Editing a nanobody against a CBS domain-containing protein

The target is a CBS domain-containing protein from a Nitrospirota bacterium.

Target sequence: MNKEVRNIIGETPAPIHTISPDANLLDAVGKMSANSIGCLIVKEGDDYVGIITERDVTNCCARCDDVYEAKVHNAMTGKLSFIKADDTLEHAAQIMRKKGFRHLPVFEKDKIIYVLSIRDLAFAKMDELQTDMDILTEHKFSWELDADKH

Starting nanobody, numbered sequentially rather than by an antibody scheme: DVQLVESGGGLVNPGGSLRLSCAASGRTSDVVTMGWFRQAPGKEREFVVAINSQGRTYDAVSLEGRFTISRDNAKNTVYLQINSLRPEDTAVYYCASSDEILYGPDLEPDDFDYWGQGTLVTVSS

Folding the sequences together gives this model.
């Protein structure tokens, strides 16, 4: 996958959903559910401070004495790996594989413009394989036409 | 990869001040969070301070704010200002960097990918 990450974002990407680290954990759950998304970017003022996923919520529920009192910062991942929009999908896949992430924020300049998912990478690979198969089919057809002329 | 080179260590009197520096080179696009750790004889390496690419700083609560970090992004260099030096501050000070935006004062050595060689700070007793 040599395509740039930018190529799968499109011209008008979906809004980035964020939440404060001081928000209630259940507010994060509600926001994920209302928007049908599996993660939120955690933002404090203008600073990106982490990411919270459904898995993070599940893990916090397993260890928390009182889920209703838990805050986003109690459950979130306070390490934010990222990739730039002009980097490659192959590099994004390597980061996800190495660090075990299923979501990777995409930066352009100083802003997150997209959250790349392992699903996005899977679909991009499937499109690449389909293109390769179409090329091989055209080469076979062209070869068969040349053979018929002889 | 990333190379980190510390400088500025030495012998100082109690109550004195010292400024350490750490210059990053190589793949500096991977230098997102930089920080300082220290290791006293017979002890484990402990977190001192860090600064991320957004300019946000974190310091170890136990150090009572005597340690200040600053960053010159144009030079890919961080500075550690140590004030009111005490004999217990005697340690090897290590610069470290991570390719992640890190959050919180509870940073551990495993959060960092690249390390410098260390610079010795000795506070006379």

All structures and binding effects here are computed, not measured, and may be mistaken.

Do the binder edits D30→E, Y58→E and D99→P hurt or help predicted binding to the target?

Result: They help, and this mutant becomes the current lead. Binder positions 30 and 58 make no lasting contact before or after. In CDR3, P99 gives up the aspartate's salt bridge to target K99 and only grazes target F82, while binder R56 and Y103 gain packing against target D47 and H73, respectively. Proline may steady the loop, but its share of the gain is unknown.

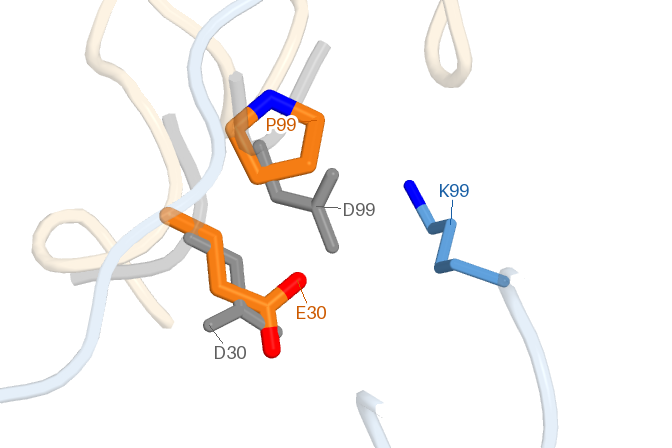
D99→P and D30→E are shown with target K99, with old side chains in gray, new ones in orange and target residues in blue. These views use one predicted model apiece and draw its polar contacts as dashes; the text goes by what most predictions agree on, which may be fewer bonds.

Is a mutant with Q54→H and L102→S expected to keep, gain or lose binding?

Result: It is likely to lose a great deal, so the current lead stays. In the lead, Q54 in CDR2 lies against target Y48 and hydrogen-bonds to its backbone, and L102 in CDR3 rests on target K79. The mutant cannot be placed reliably on the target, and either edit could be responsible.

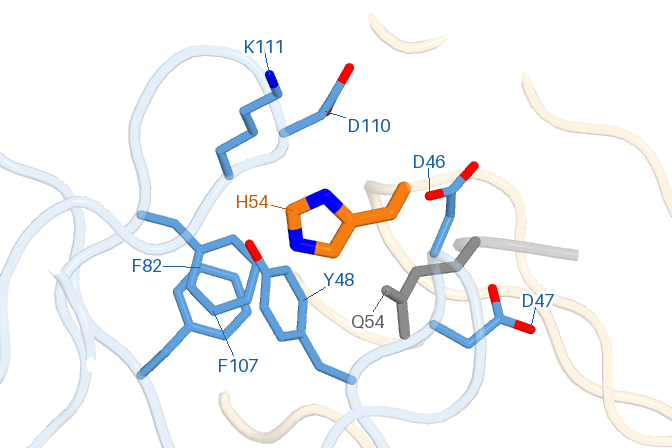
Q54→H is shown with target D46, D47 and Y48.

L102→Y with Y103→L: good idea or bad idea for binding?

Result: Bad idea; predicted binding drops sharply. Binder Y103 normally sits against target V49, H73, M76 and G78, next to the L102 contact with target K79. Exchanging the two side chains leaves no convincing bound arrangement, which suggests that the position of the ring matters more than the loop's overall composition.

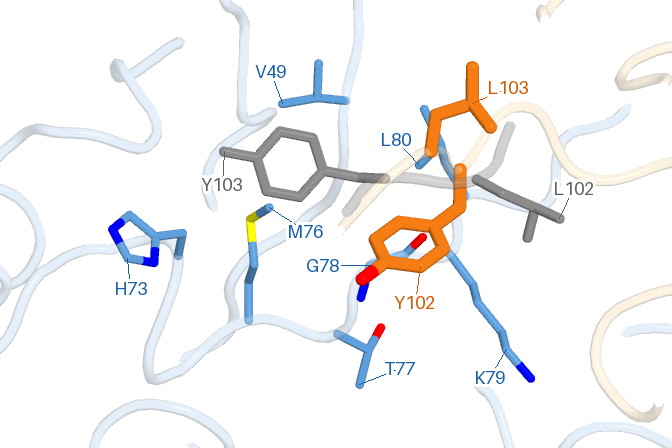
Y103→L and L102→Y are overlaid on the earlier pose, with target V49, M76, G78 and K79.

Is the binder predicted to bind better with L102→A and Y103→F?

Result: No, far worse, and its placement becomes uncertain. Alanine removes most of the side chain that meets target K79, and phenylalanine removes the hydroxyl from the ring beside target V49 and M76. Keeping an aromatic ring at 103 is not enough in this combination.

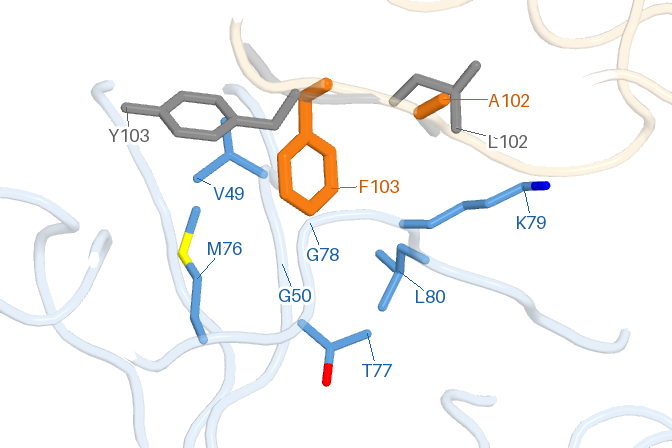
Y103→F and L102→A are shown with target V49, M76 and K79.

Do V32→A and S53→F hurt or help binding?

Result: They are predicted to help, and both join the current lead. Binder S53 has no regular partner, whereas F53 settles against target F82 and F107. In CDR1, the smaller A32 still reaches target F82, and binder I101 now touches target F107 too. Covering these exposed aromatic rings plausibly explains the gain, perhaps with alanine making room.

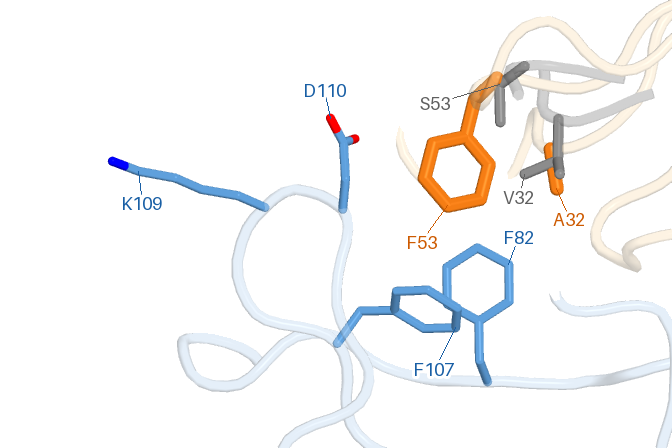
S53→F and V32→A are shown with target F82 and F107.

Should we expect I101→V, L102→N and Y103→F to keep, gain or lose binding?

Result: A large loss is likely, and no dependable complex emerges. Binder I101 forms a backbone hydrogen bond with target L80 and nestles against target L80, F82 and F107. Valine shortens that side chain, asparagine makes position 102 polar, and position 103 loses its hydroxyl. Together they may spoil the close fit of CDR3.

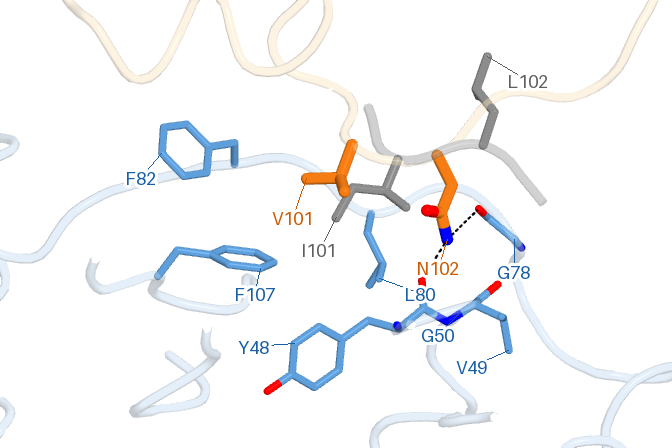
I101→V and L102→N are shown with target L80, F82 and F107.

S29→D with P109→V: good idea or bad idea?

Result: Good idea; predicted affinity rises, and the current lead takes both edits. Neither binder position has a persistent contact beforehand, and V109 gains none. D29 in CDR1 comes near target D87, a like charge that would ordinarily repel it. The contacts do not explain this improvement.

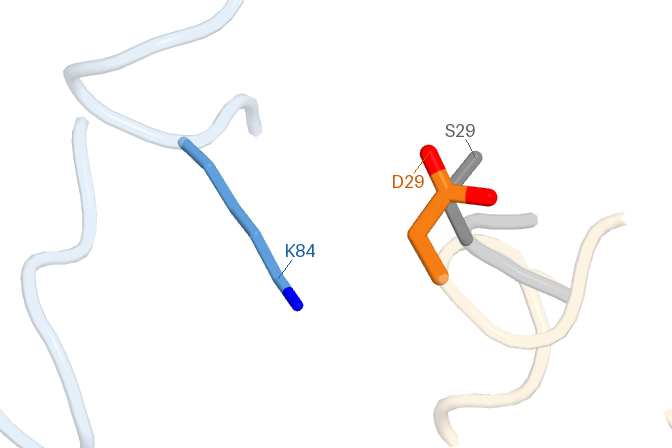
S29→D is shown with target K84.

Does the binder bind better with Q54→R and D111→Y?

Result: Yes, it is predicted to, and this mutant becomes the current lead. Binder R54 still lies against target Y48, but its hydrogen bonds now go to the backbones of target D46 and D110. It adds a salt bridge to target D46 and packing against target F107 and D110. Binder Y111 keeps contact with target K79 but gives up the salt bridge, and binder D29 is no longer close to target D87. A long, positive side chain seems well suited to the acidic patch, though Y111 may also contribute.

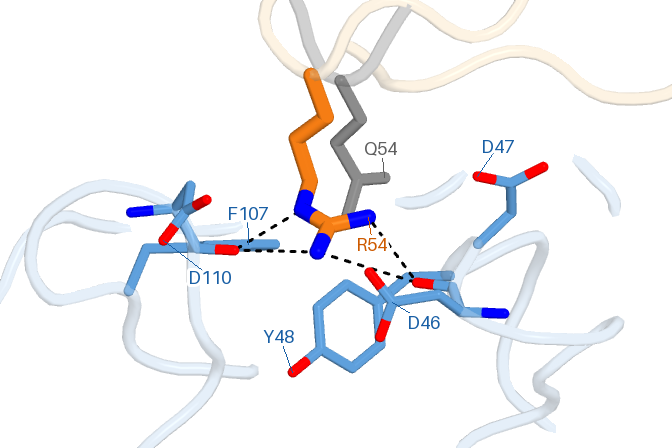
Q54→R is shown with target D46, Y48, F107 and D110.

Do R54→K, I101→S and L102→G hurt or help?

Result: They hurt predicted binding severely, leaving no trustworthy pose. Lysine keeps the charge that pairs with target D46 but offers fewer hydrogen-bond donors than arginine. Serine and glycine strip away the nonpolar side chains covering target K79, L80, F82 and F107. Any of these losses could matter.

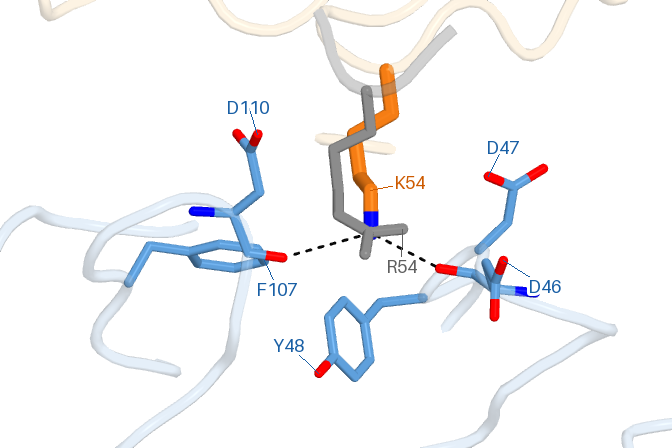
R54→K is shown with target D46, Y48 and D110.

Is the mutant carrying F53→N, R56→Q and E100→F expected to keep, gain or lose binding?

Result: It is likely to lose heavily, and its position on the target is unresolved. The edits remove the ring that meets target F82 and F107, the positive charge that pairs with target E44 and D47, and the negative charge that pairs with target K99. Their separate costs cannot be told apart.

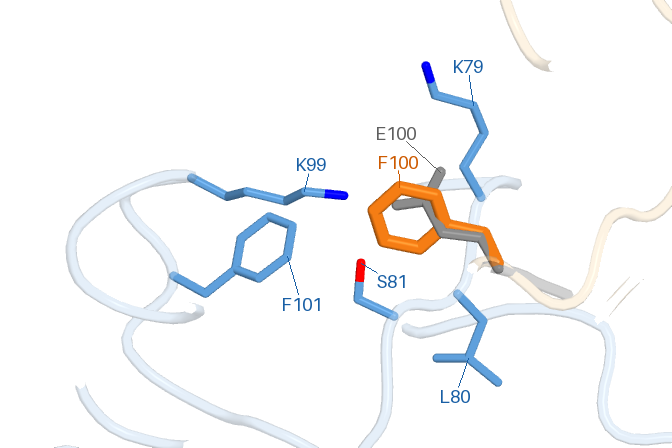
E100→F is overlaid on the earlier pose, with target L80, S81 and K99.

R54→N with Y111→D: good idea or bad idea for binding?

Result: Bad idea; computed binding falls steeply, with no clear pose. An earlier lead sits on the target with D111 and differs from this mutant only in having Q54, so suspicion falls on asparagine. It may be too short to reach either glutamine's partner, target Y48, or arginine's partners, target D46 and D110.

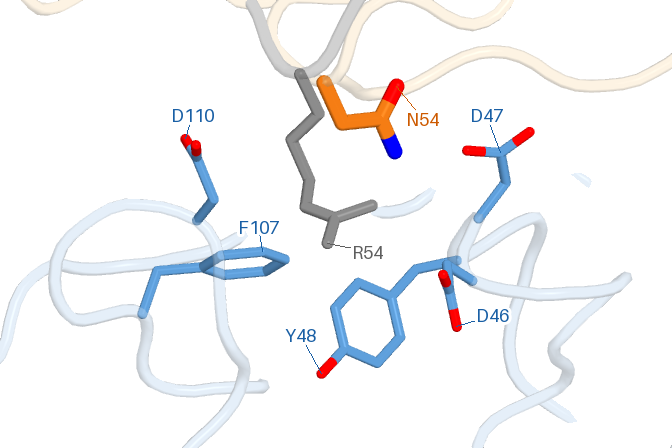
R54→N is shown with target D46, Y48 and D110.

Is binding predicted to improve with D29→E and E100→Q?

Result: No, it is far worse. Binder position 29 loses only a faint touch on target K84. Q100 retains the packing against target L80 and S81 and the hydrogen bond to S81, but a neutral amide cannot form the salt bridge with target K99. That lost charge pair is the likeliest cause, although binder R54 also slips off target F107.

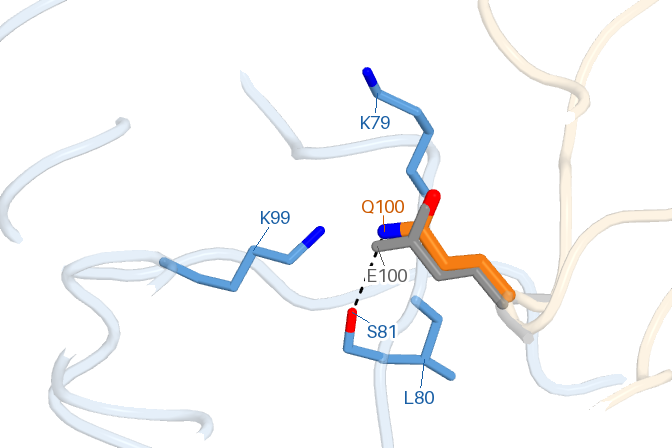
E100→Q is shown with target L80, S81 and K99.

Do A32→V, R54→Q and Y111→D hurt or help?

Result: They hurt predicted binding. Binder V32 still meets target F82, and D111 regains its salt bridge with target K79, but Q54 only brushes target D46, D47, Y48 and D110. Binder I101 shifts from target F107 to Y48, and binder Y103 picks up target P21 and H73. The new contacts apparently do not make up for those lost.

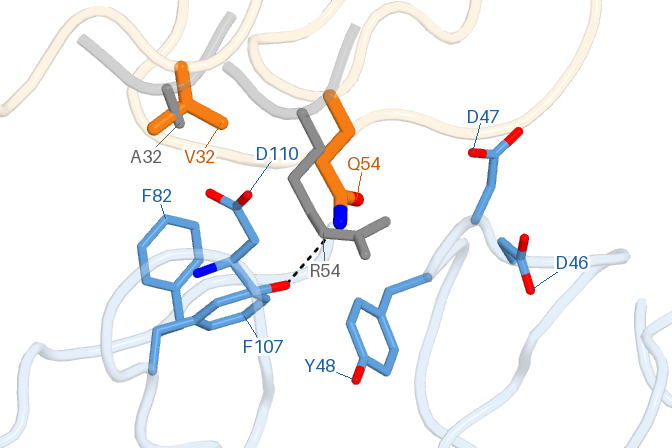
R54→Q and A32→V are shown with target D46, Y48, F82 and D110.

Would the binder be expected to keep, gain or lose binding with R54→Q, P105→S and D110→S?

Result: It is likely to lose by a wide margin. Q54 returns to target Y48 and its backbone, without arginine's bonds to target D46 and D110. The binder's own positions 105 and 110 have no stable target contact in either form, so the contacts do not fully explain the size of the drop. Those edits may alter the shape of CDR3.

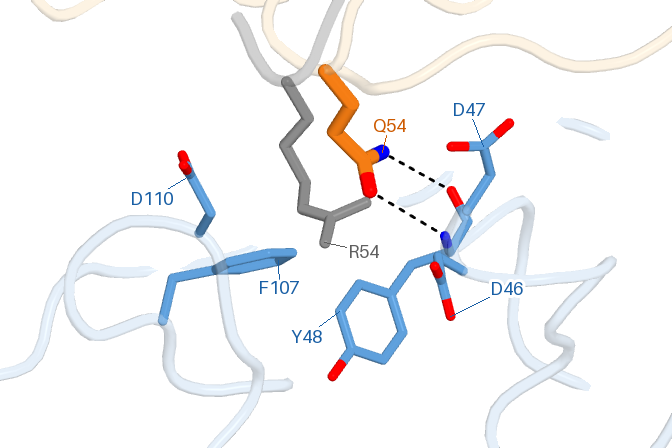
R54→Q is shown with target D46, Y48 and D110.

R56→Y with I101→L: good idea or bad idea?

Result: Bad idea; modelled binding drops greatly, and no reliable placement is found. Tyrosine cannot replace the salt bridges from binder R56 to target E44 and D47. Leucine is as large as isoleucine but branches differently, so it might also fit less well against target L80, F82 and F107.

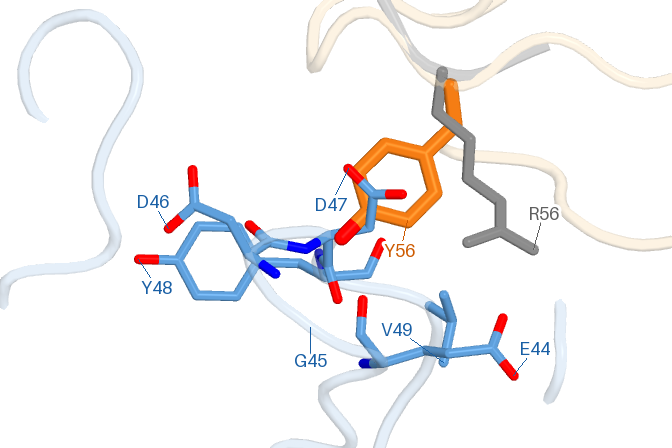
R56→Y is overlaid on the earlier pose, with target E44, D47 and V49.

Does the binder bind better with R54→L and Y111→M?

Result: No, it is predicted to bind worse. Binder L54 still leans on target F107 and D110, and M111 on target K79. Gone are arginine's hydrogen bonds, its salt bridge to target D46 and its contact with target Y48. Nonpolar packing seems to supply only part of what position 54 can offer.

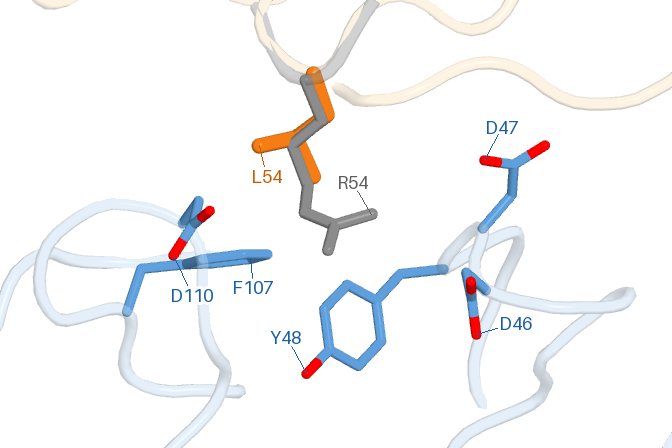
R54→L is shown with target D46, F107 and D110.

Do P99→G and Y103→M hurt or help?

Result: They hurt predicted binding badly. Binder M103 keeps the backbone hydrogen bond with target G78 and the contact with target V49, but loses the packing against target M76 and G78. G99, like proline, just grazes target F82. A slender side chain probably covers this surface less well than a ring, and glycine may also loosen the loop.

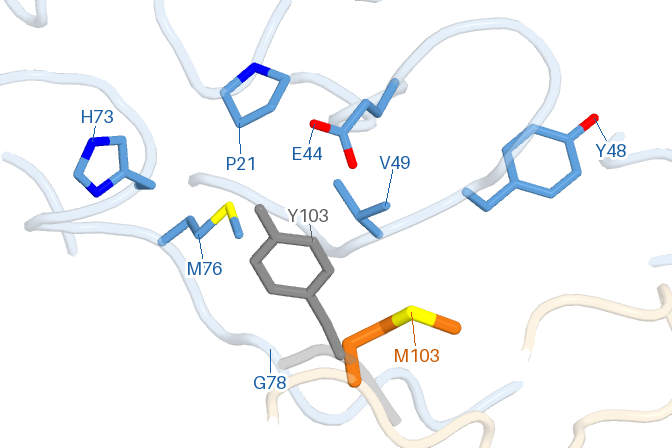
Y103→M is shown with target V49, M76 and G78.

Is a mutant with R27→I and I101→F expected to keep, gain or lose binding?

Result: A large loss is expected, with no credible bound pose. Binder R27 in CDR1 has no sustained target contact, while I101 fits against target L80, F82 and F107. Phenylalanine may be too bulky there, though an indirect effect of R27→I remains possible.

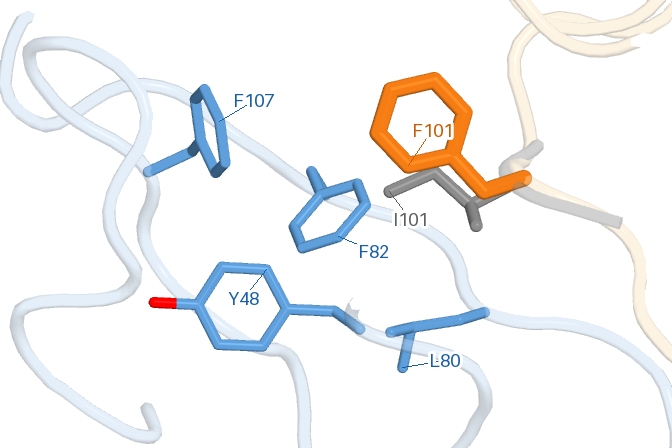
I101→F is shown with target Y48, L80, F82 and F107.

The best design overall is the lead established by Q54→R and D111→Y, which also carries S29→D, D30→E, V32→A, S53→F, Y58→E, D99→P and P109→V. It is predicted to bind far better than the starting nanobody, and its interface is modelled with confidence.

Final sequence: DVQLVESGGGLVNPGGSLRLSCAASGRTDEVATMGWFRQAPGKEREFVVAINFRGRTEDAVSLEGRFTISRDNAKNTVYLQINSLRPEDTAVYYCASSPEILYGPDLEVDYFDYWGQGTLVTVSS

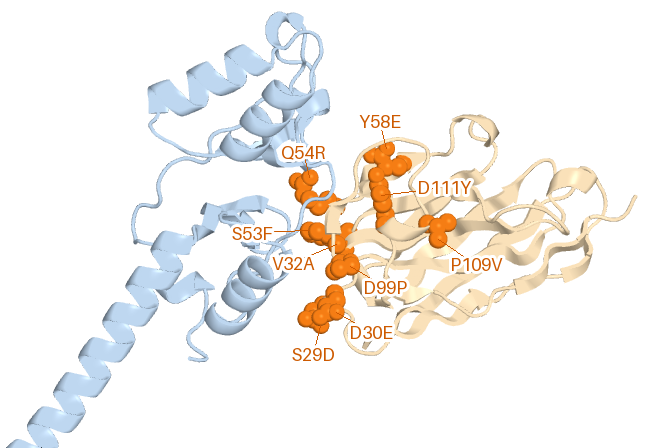
The whole final complex is shown with the target in pale blue, the binder in pale orange and side chains that differ from the start as orange spheres.

Against this target, the predictions favor a nonpolar center flanked by matched charges. Binder A32, F53 and I101 together cover target F82, with F53 and I101 also reaching target F107. Around them, the preferred residues are arginine at 54 for target D46 and the D110 backbone, arginine at 56 for target E44 and D47, and glutamate at 100 for target S81 and K99.

In CDR3, the predictions favor keeping I101, L102 and Y103, a stretch that forms backbone hydrogen bonds with target L80 and G78 and lays a ring against target V49 and M76. Binder L102 and Y111 rest on target K79, where a salt bridge appears dispensable. The changes to avoid are replacing arginine at 54 with a shorter side chain, removing the charge at 56 or 100, and reshaping positions 101 to 103, even conservatively. Every mutant combines several edits, so these preferences for individual positions remain inferences.